# Mutating a minibinder against a DMP19-family protein

The surface covered by the binder was mostly helical, with exposed aromatic rings, several acidic side chains and a pair of asparagines leading into a short loop. It belonged to the target, a bacterial protein containing the C-terminal domain of the DNA mimic DMP19.

Target sequence: MAQNYPDSFDAVSDRVDSIGFDALSEKEQAIYTIWWLEAEVNNGGFHQYFWNSAGDNAAVALKSLKDIGATQTASLLQQAVNIAFNGKLPESREDRQIQLEIEEESKFEKLGELDFEFYEYSENFYELLDDYVAE

Starting binder, 75 residues: MSKLELLKKLFFRYKDRATRGRKLSAEEQELQKRMARAKSVEEFIEAAEEWSKLDPKIADILIKAYKEAEEALKQ

The predicted pose of the binder on its target:
């Protein structure tokens, strides 16, 4: 990759369109899944992330965050999974949406606290991701 | 909990609902980060006012969050 995150995303996204997500390398999957996590959380929080198709890759996003050493951001995503799904990611988007609607008001409030923490950017996962990709 | 911490909590909770289903621009994301990192109510409001020029709903959310934060601290 010749570009730094987030500019590195466009090339990876083009490869997903041509060869599919599963064919990406682990480094490419880290760029792709972290970018969508960031985009969805900034836009509508963890609730939106889990509601939309980006949430299909939440397990890979969590693994990628741990792999790059973004332990604070990984902890936020893990806590969000605990709040939304009692620690067990549903197998489908439809099941995630069903579970999100259960106690939705309480989940929205609790997830909102994690959204605020995410928006602080206390951990520089950009640098961690770029370092990981360069190795 | 300080007034600033409560204000941030309320604002971002309402903001997430209001921006649901639309994409924030890079400029909006930077303003959101400035608001999350603000060290004073004045800094928070200044960033929100800049954001409201891009999306007027931000001003309404700020006013609602501010009023609720003030009410909560009276108790």
């Amino acid at each position: 990759m010749a570009q730094n995150y987030p500019d590195s995303f466009d090339a990876v996204s083009d490869r997903v369109d041509s060869i599919g997500f599963d064919a990406l390398s682990e480094k490419e999957q880290a760029i792709y899944t972290i970018w969508w996590l960031e985009a969805e959380v900034n836009n509508g929080g963890f609730h939106q992330y889990f509601w939309n198709s980006a949430g299909d890759n939440a397990a890979v996003a969590l693994k990628s965050l741990k792999d790059i050493g973004a332990t604070q951001t990984a902890s936020l995503l893990q806590q969000a999974v605990n709040i939304a799904f009692n620690g067990k990611l549903p197998e489908s988007r439809e099941d995630r949406q069903i579970q999100l609607e259960i106690e939705e008001e309480s989940k929205f409030e609790k997830l909102g606290e994690l959204d605020f923490e995410f928006y602080e950017y206390s951990e520089n996962f950009y640098e961690l991701l770029d370092d990981y990709v360069a190795e | 909990m300080s007034k600033l911490e409560l204000l941030k909590k309320l604002f971002f909770r309402y903001k997430d609902r209001a921006t649901r289903g639309r994409k924030l621009s890079a400029e909006e994301q930077e303003l959101q980060k400035r608001m999350a990192r603000a060290k004073s109510v004045e800094e928070f409001i200044e960033a929100a006012e800049e954001w409201s020029k891009l999306d007027p709903k931000i001003a309404d959310i700020l006013i609602k969050a501010y009023k609720e934060a003030e009410e909560a601290l009276k108790q």

The binder met this surface with its first two helices and the loop between them. All structures were computed, and each effect reported here rests on a prediction for the interface rather than a measurement. Each variant was built on, and compared with, the best design so far, called the template.

## T19→Y + L24→H

With T19→Y + L24→H, the complex was predicted to be more loosely bound. Both binder loop residues had held target N43: T19 hydrogen-bonded to its backbone, while L24 packed against it and made a hydrogen bond through its own backbone. The variant had no reliable pose, and neither ring could be blamed individually.

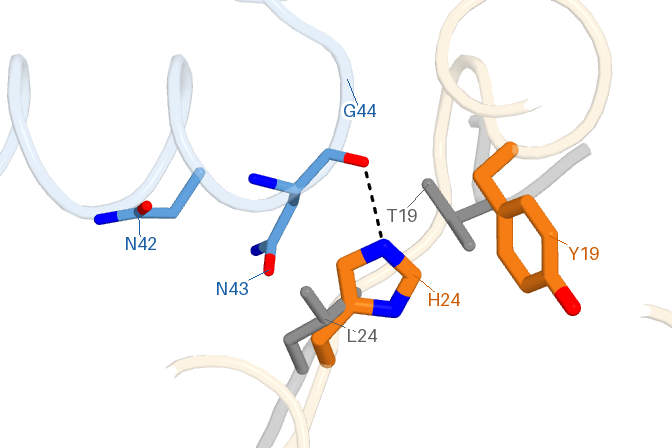
Binder T19→Y + L24→H beside target N42, N43 and G44, with old side chains gray, new ones orange and target residues blue. Each close-up shows one of several predicted models, with close polar atoms joined by dashes; the description keeps to bonds found in a majority of the models.

## L24→Y

L24→Y alone was unfavorable for predicted binding. Tyrosine could in principle keep leucine's backbone hydrogen bond, so its bulk may have fitted poorly against target N43, though the pose was too uncertain to tell.

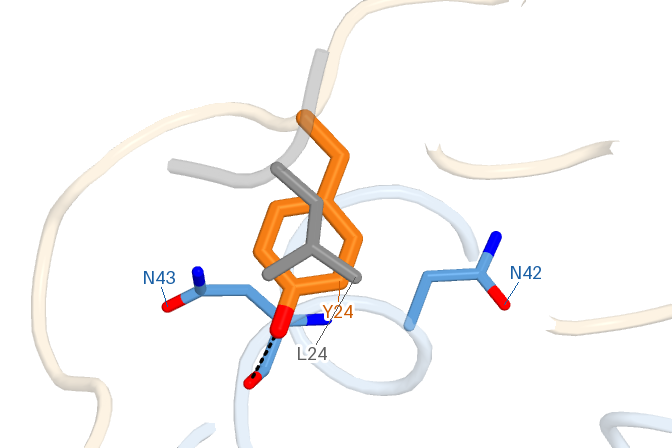
Binder L24→Y near target N42 and N43.

## K15→S

The K15→S variant was modelled as a much weaker binder. From helix 1, lysine had hydrogen-bonded to the backbone of target N42, and had both touched and hydrogen-bonded to target Y119. No dependable pose emerged, but serine was presumably too short to bridge the two.

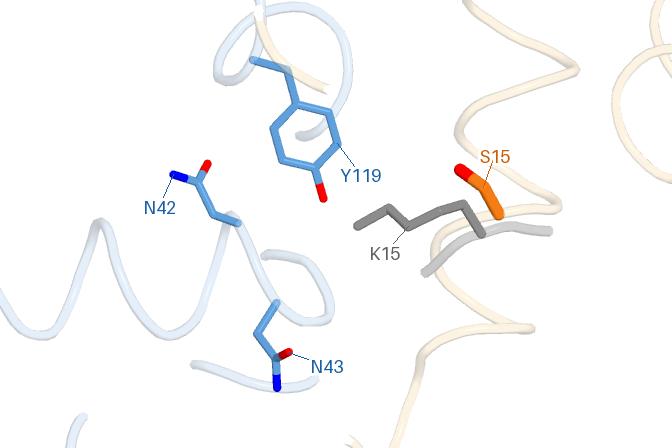
Binder K15→S with target N42, N43 and Y119.

## Q32→Y

With Q32→Y, the computed complex seemed far looser. This helix 2 glutamine had hydrogen-bonded to both the backbone and side chain of target N42 while resting on target Y119. An amide can donate and accept through separate atoms, an arrangement tyrosine probably could not reproduce. The variant's placement was uncertain.

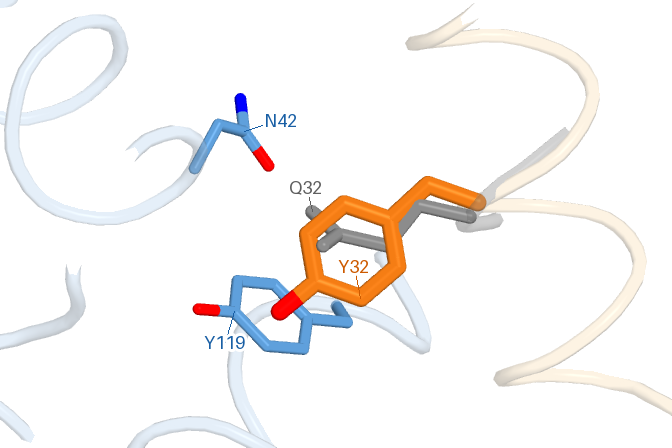
Binder Q32→Y, laid onto the template's pose, beside target N42 and Y119.

## F12→M

F12→M had a strongly unfavorable predicted effect. The helix 1 phenylalanine had packed against target F116 and Y119. Methionine is also hydrophobic, yet gave no trustworthy pose, suggesting that these two rings needed a flat, rigid partner.

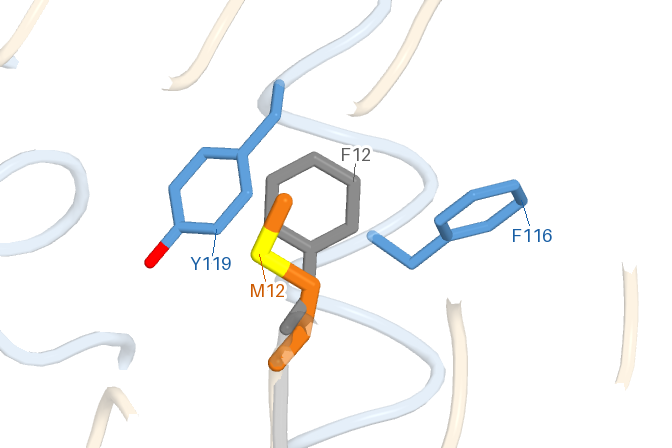
Binder F12→M against target F116 and Y119.

## D16→N + K33→S

The D16→N + K33→S variant was modelled as a stronger binder and became the template. In helix 1, D16 had sat close to target D115, like charge against like. N16 hydrogen-bonded to that carboxylate instead, keeping the packing on target G44 and the hydrogen bond to target Y119.

In helix 2, S33 traded lysine's packing on target Y121 for a hydrogen bond to the Y119 backbone. Binder K15, meanwhile, lost its hold on Y119. Relief of charge repulsion was a plausible benefit, but either mutation could have supplied the gain.

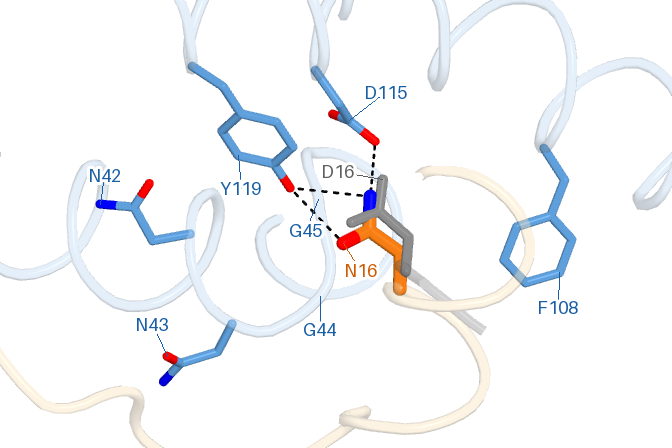
Binder D16→N among target N42, N43, G44, G45, F108, D115 and Y119.

## R13→A

With R13→A, the complex was expected to be less tightly bound. The helix 1 arginine had packed against target E109 and formed a salt bridge with it. Alanine made no lasting contact, so losing that charge pair was the likely cost.

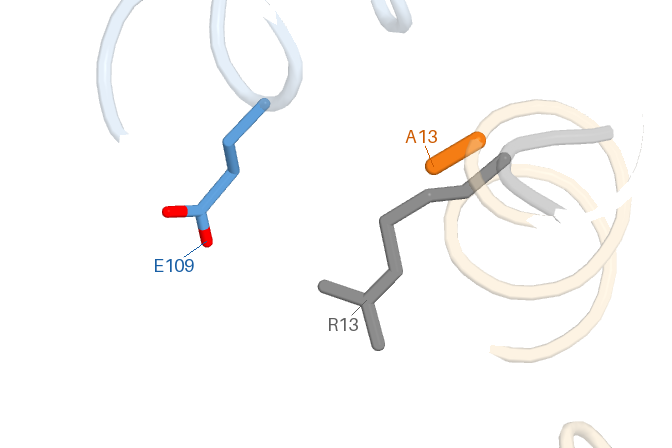
Binder R13→A opposite target E109.

## Q29→V

Q29→V was strongly favorable for predicted binding and was carried forward. In the template, this helix 2 glutamine only packed on target N42, without a hydrogen bond. Valine kept that contact and added target Y121, although binder R13 stopped packing on target E109. A compact hydrophobic group probably suited the tyrosine ring better than an amide with no bonding partner on the target.

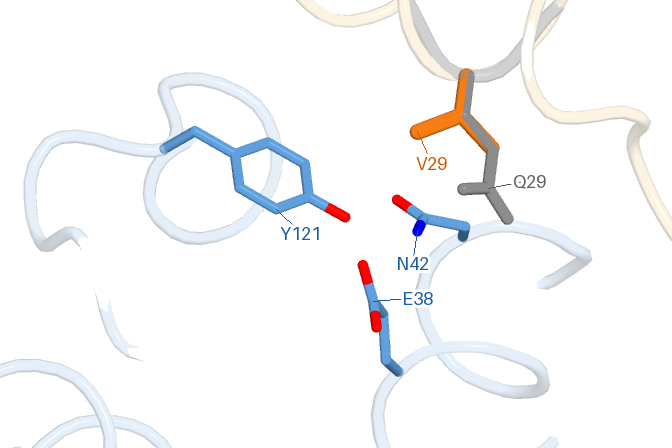
Binder Q29→V near target E38, N42 and Y121.

## N16→F + R22→H

The N16→F + R22→H variant was computed to bind far more weakly, and could not be placed reliably. Phenylalanine had no means of replacing the hydrogen bonds from binder N16 to target D115 and Y119, and may have crowded target G44. Loop residue R22 had bonded to target N43 through its backbone. The two mutations' effects could not be separated.

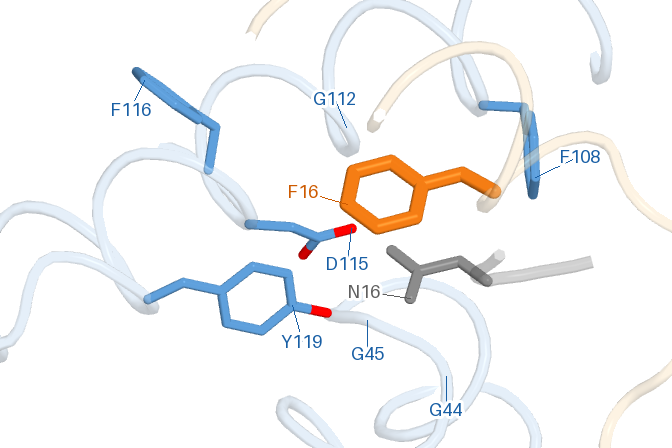
Binder N16→F amid target G44, G45, F108, G112, D115, F116 and Y119.

## R37→K

With R37→K, the modelled complex seemed looser. Lysine kept the positive charge at this helix 2 position and packed on target E120 as arginine had. The contacts did not explain the difference.

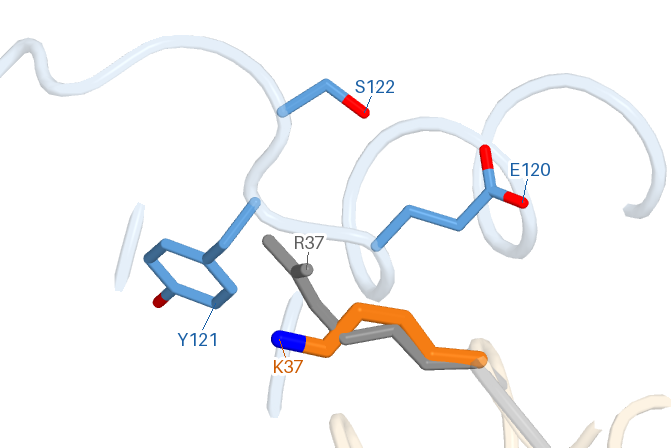
Binder R37→K beside target E120, Y121 and S122.

## R37→I

R37→I was strongly unfavorable in the prediction, although isoleucine also packed on target E120. Since lysine had cost less, positive charge near the glutamate may have mattered, with arginine's longer reach or broader tip adding something further.

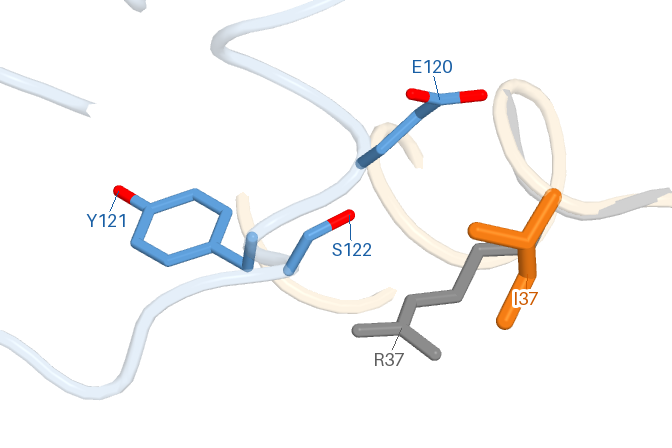
Binder R37→I beside target E120, Y121 and S122.

## R22→M

The R22→M variant was modelled as a much poorer binder. Methionine kept the backbone hydrogen bond to target N43, so no direct contact accounted for the drop. Arginine may have shaped the binder's loop or offered long-range attraction to the acidic target.

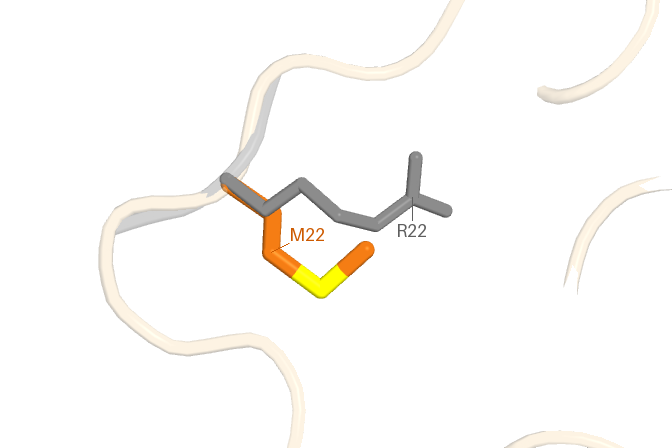
Binder R22→M, with no target residue close enough to be drawn.

## S33→I

With S33→I, the complex was predicted to be much more loosely bound. Isoleucine gave up serine's hydrogen bond to the backbone of target Y119 and packed on target Y121 instead. Binder V29 lost its own contact with Y121, and binder R37 lost target E120. The branched side chain seemed to gain one contact at its neighbors' expense.

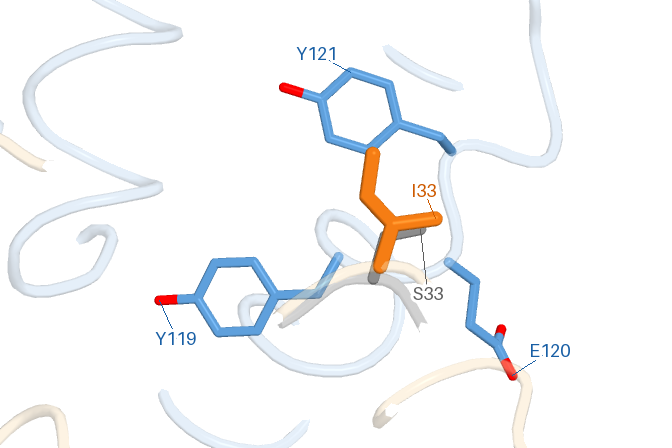
Binder S33→I with target Y119, E120 and Y121.

## K23→F

K23→F was favorable for predicted binding, and the variant became the template. The loop lysine had by then been touching only target W36. Phenylalanine packed on target W35, W36, A39, E40 and N43, and binder R20 gained a hydrogen bond to the N43 backbone. The ring probably covered this tryptophan-rich patch better than a flexible, charged chain could.

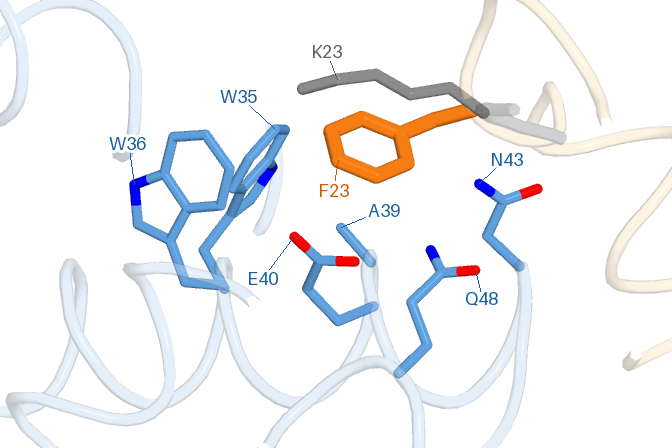
Binder K23→F with target W35, W36, A39, E40, N43 and Q48.

## A36→N + R37→M

The A36→N + R37→M variant was expected to bind far more weakly. Binder A36, in helix 2, had nestled against target F116, Y119 and E120. Asparagine hydrogen-bonded to the F116 backbone but retained packing only on Y119. M37 still touched E120, while binder R20 lost its bond to target N43. Other replacements of R37 had already been costly, so the drop could not be assigned to asparagine.

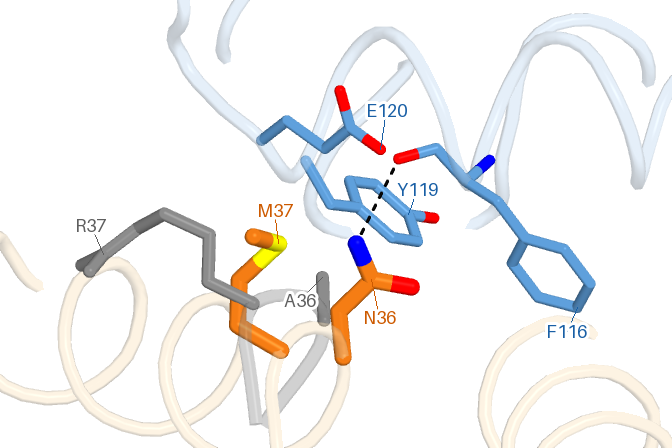
Binder A36→N + R37→M against target F116, Y119 and E120.

## R13→Q

With R13→Q, the computed complex seemed less tightly held. Glutamine only grazed target E109, where arginine had made a salt bridge. Binder R17 also lost its bridge to E109, and binder R20 its bond to target N43. Together with the alanine variant, this suggested that the site wanted a positive charge.

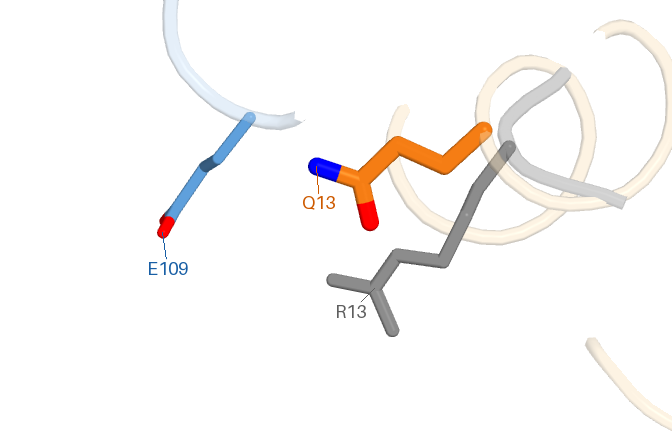
Binder R13→Q opposite target E109.

## L24→R

L24→R was unfavorable for modelled binding. Leucine now packed on target N42, whereas arginine merely brushed N42 and N43, and binder R20 again lost its N43 hydrogen bond. As with tyrosine, a larger and more polar side chain apparently fitted less well.

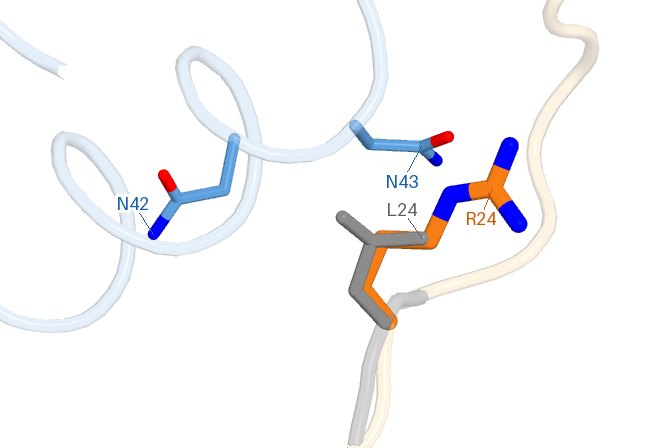
Binder L24→R near target N42 and N43.

## K15→F

The K15→F variant was predicted to be a much weaker binder. In the template, lysine hydrogen-bonded to the backbones of target N42 and N43, but phenylalanine made no persistent contact. The surroundings shifted too: binder R13, G21 and L24 gained contacts, while R17, R20 and F23 each lost one. Neither serine nor phenylalanine offered a long hydrogen-bond donor, which probably explained both results.

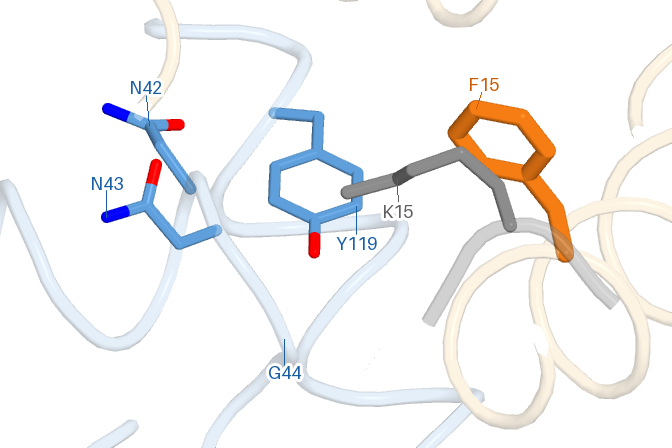
Binder K15→F with target N42, N43, G44 and Y119.

## What the target wanted

The best design carried D16→N, K23→F, Q29→V and K33→S. It had a confidently modelled interface and was predicted to bind far better than the starting design.

Final binder: MSKLELLKKLFFRYKNRATRGRFLSAEEVELQSRMARAKSVEEFIEAAEEWSKLDPKIADILIKAYKEAEEALKQ

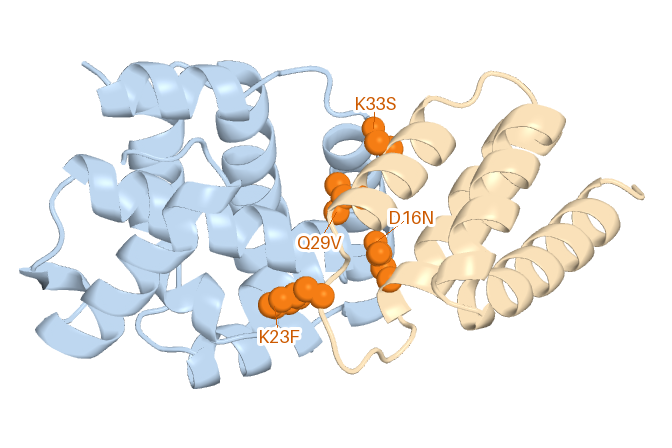
The final complex, with the target pale blue, the binder pale orange and side chains differing from the start as orange spheres.

The predictions favored hydrophobic side chains matched in shape to the target's aromatic patches: binder F12 on target F116 and Y119, F23 on W35 and W36, and compact V29 on Y121. Binder L24 was preferred to larger residues beside target N42.

Between those patches, they favored well-placed hydrogen bonds, from binder K15 to the backbone of target N42 and N43, and from the Q32 amide to N42. Neutral N16 facing target D115 and small S33 at the Y119 backbone helped as a pair. Arginine was preferred at binder position 13, opposite target E109, and less explicably at 22 and 37.

The changes to avoid, by these predictions, were aromatic rings in place of binder K15 or Q32, a shortened K15, a flexible substitute for F12, branched bulk at position 33 and the loss of any of those three arginines.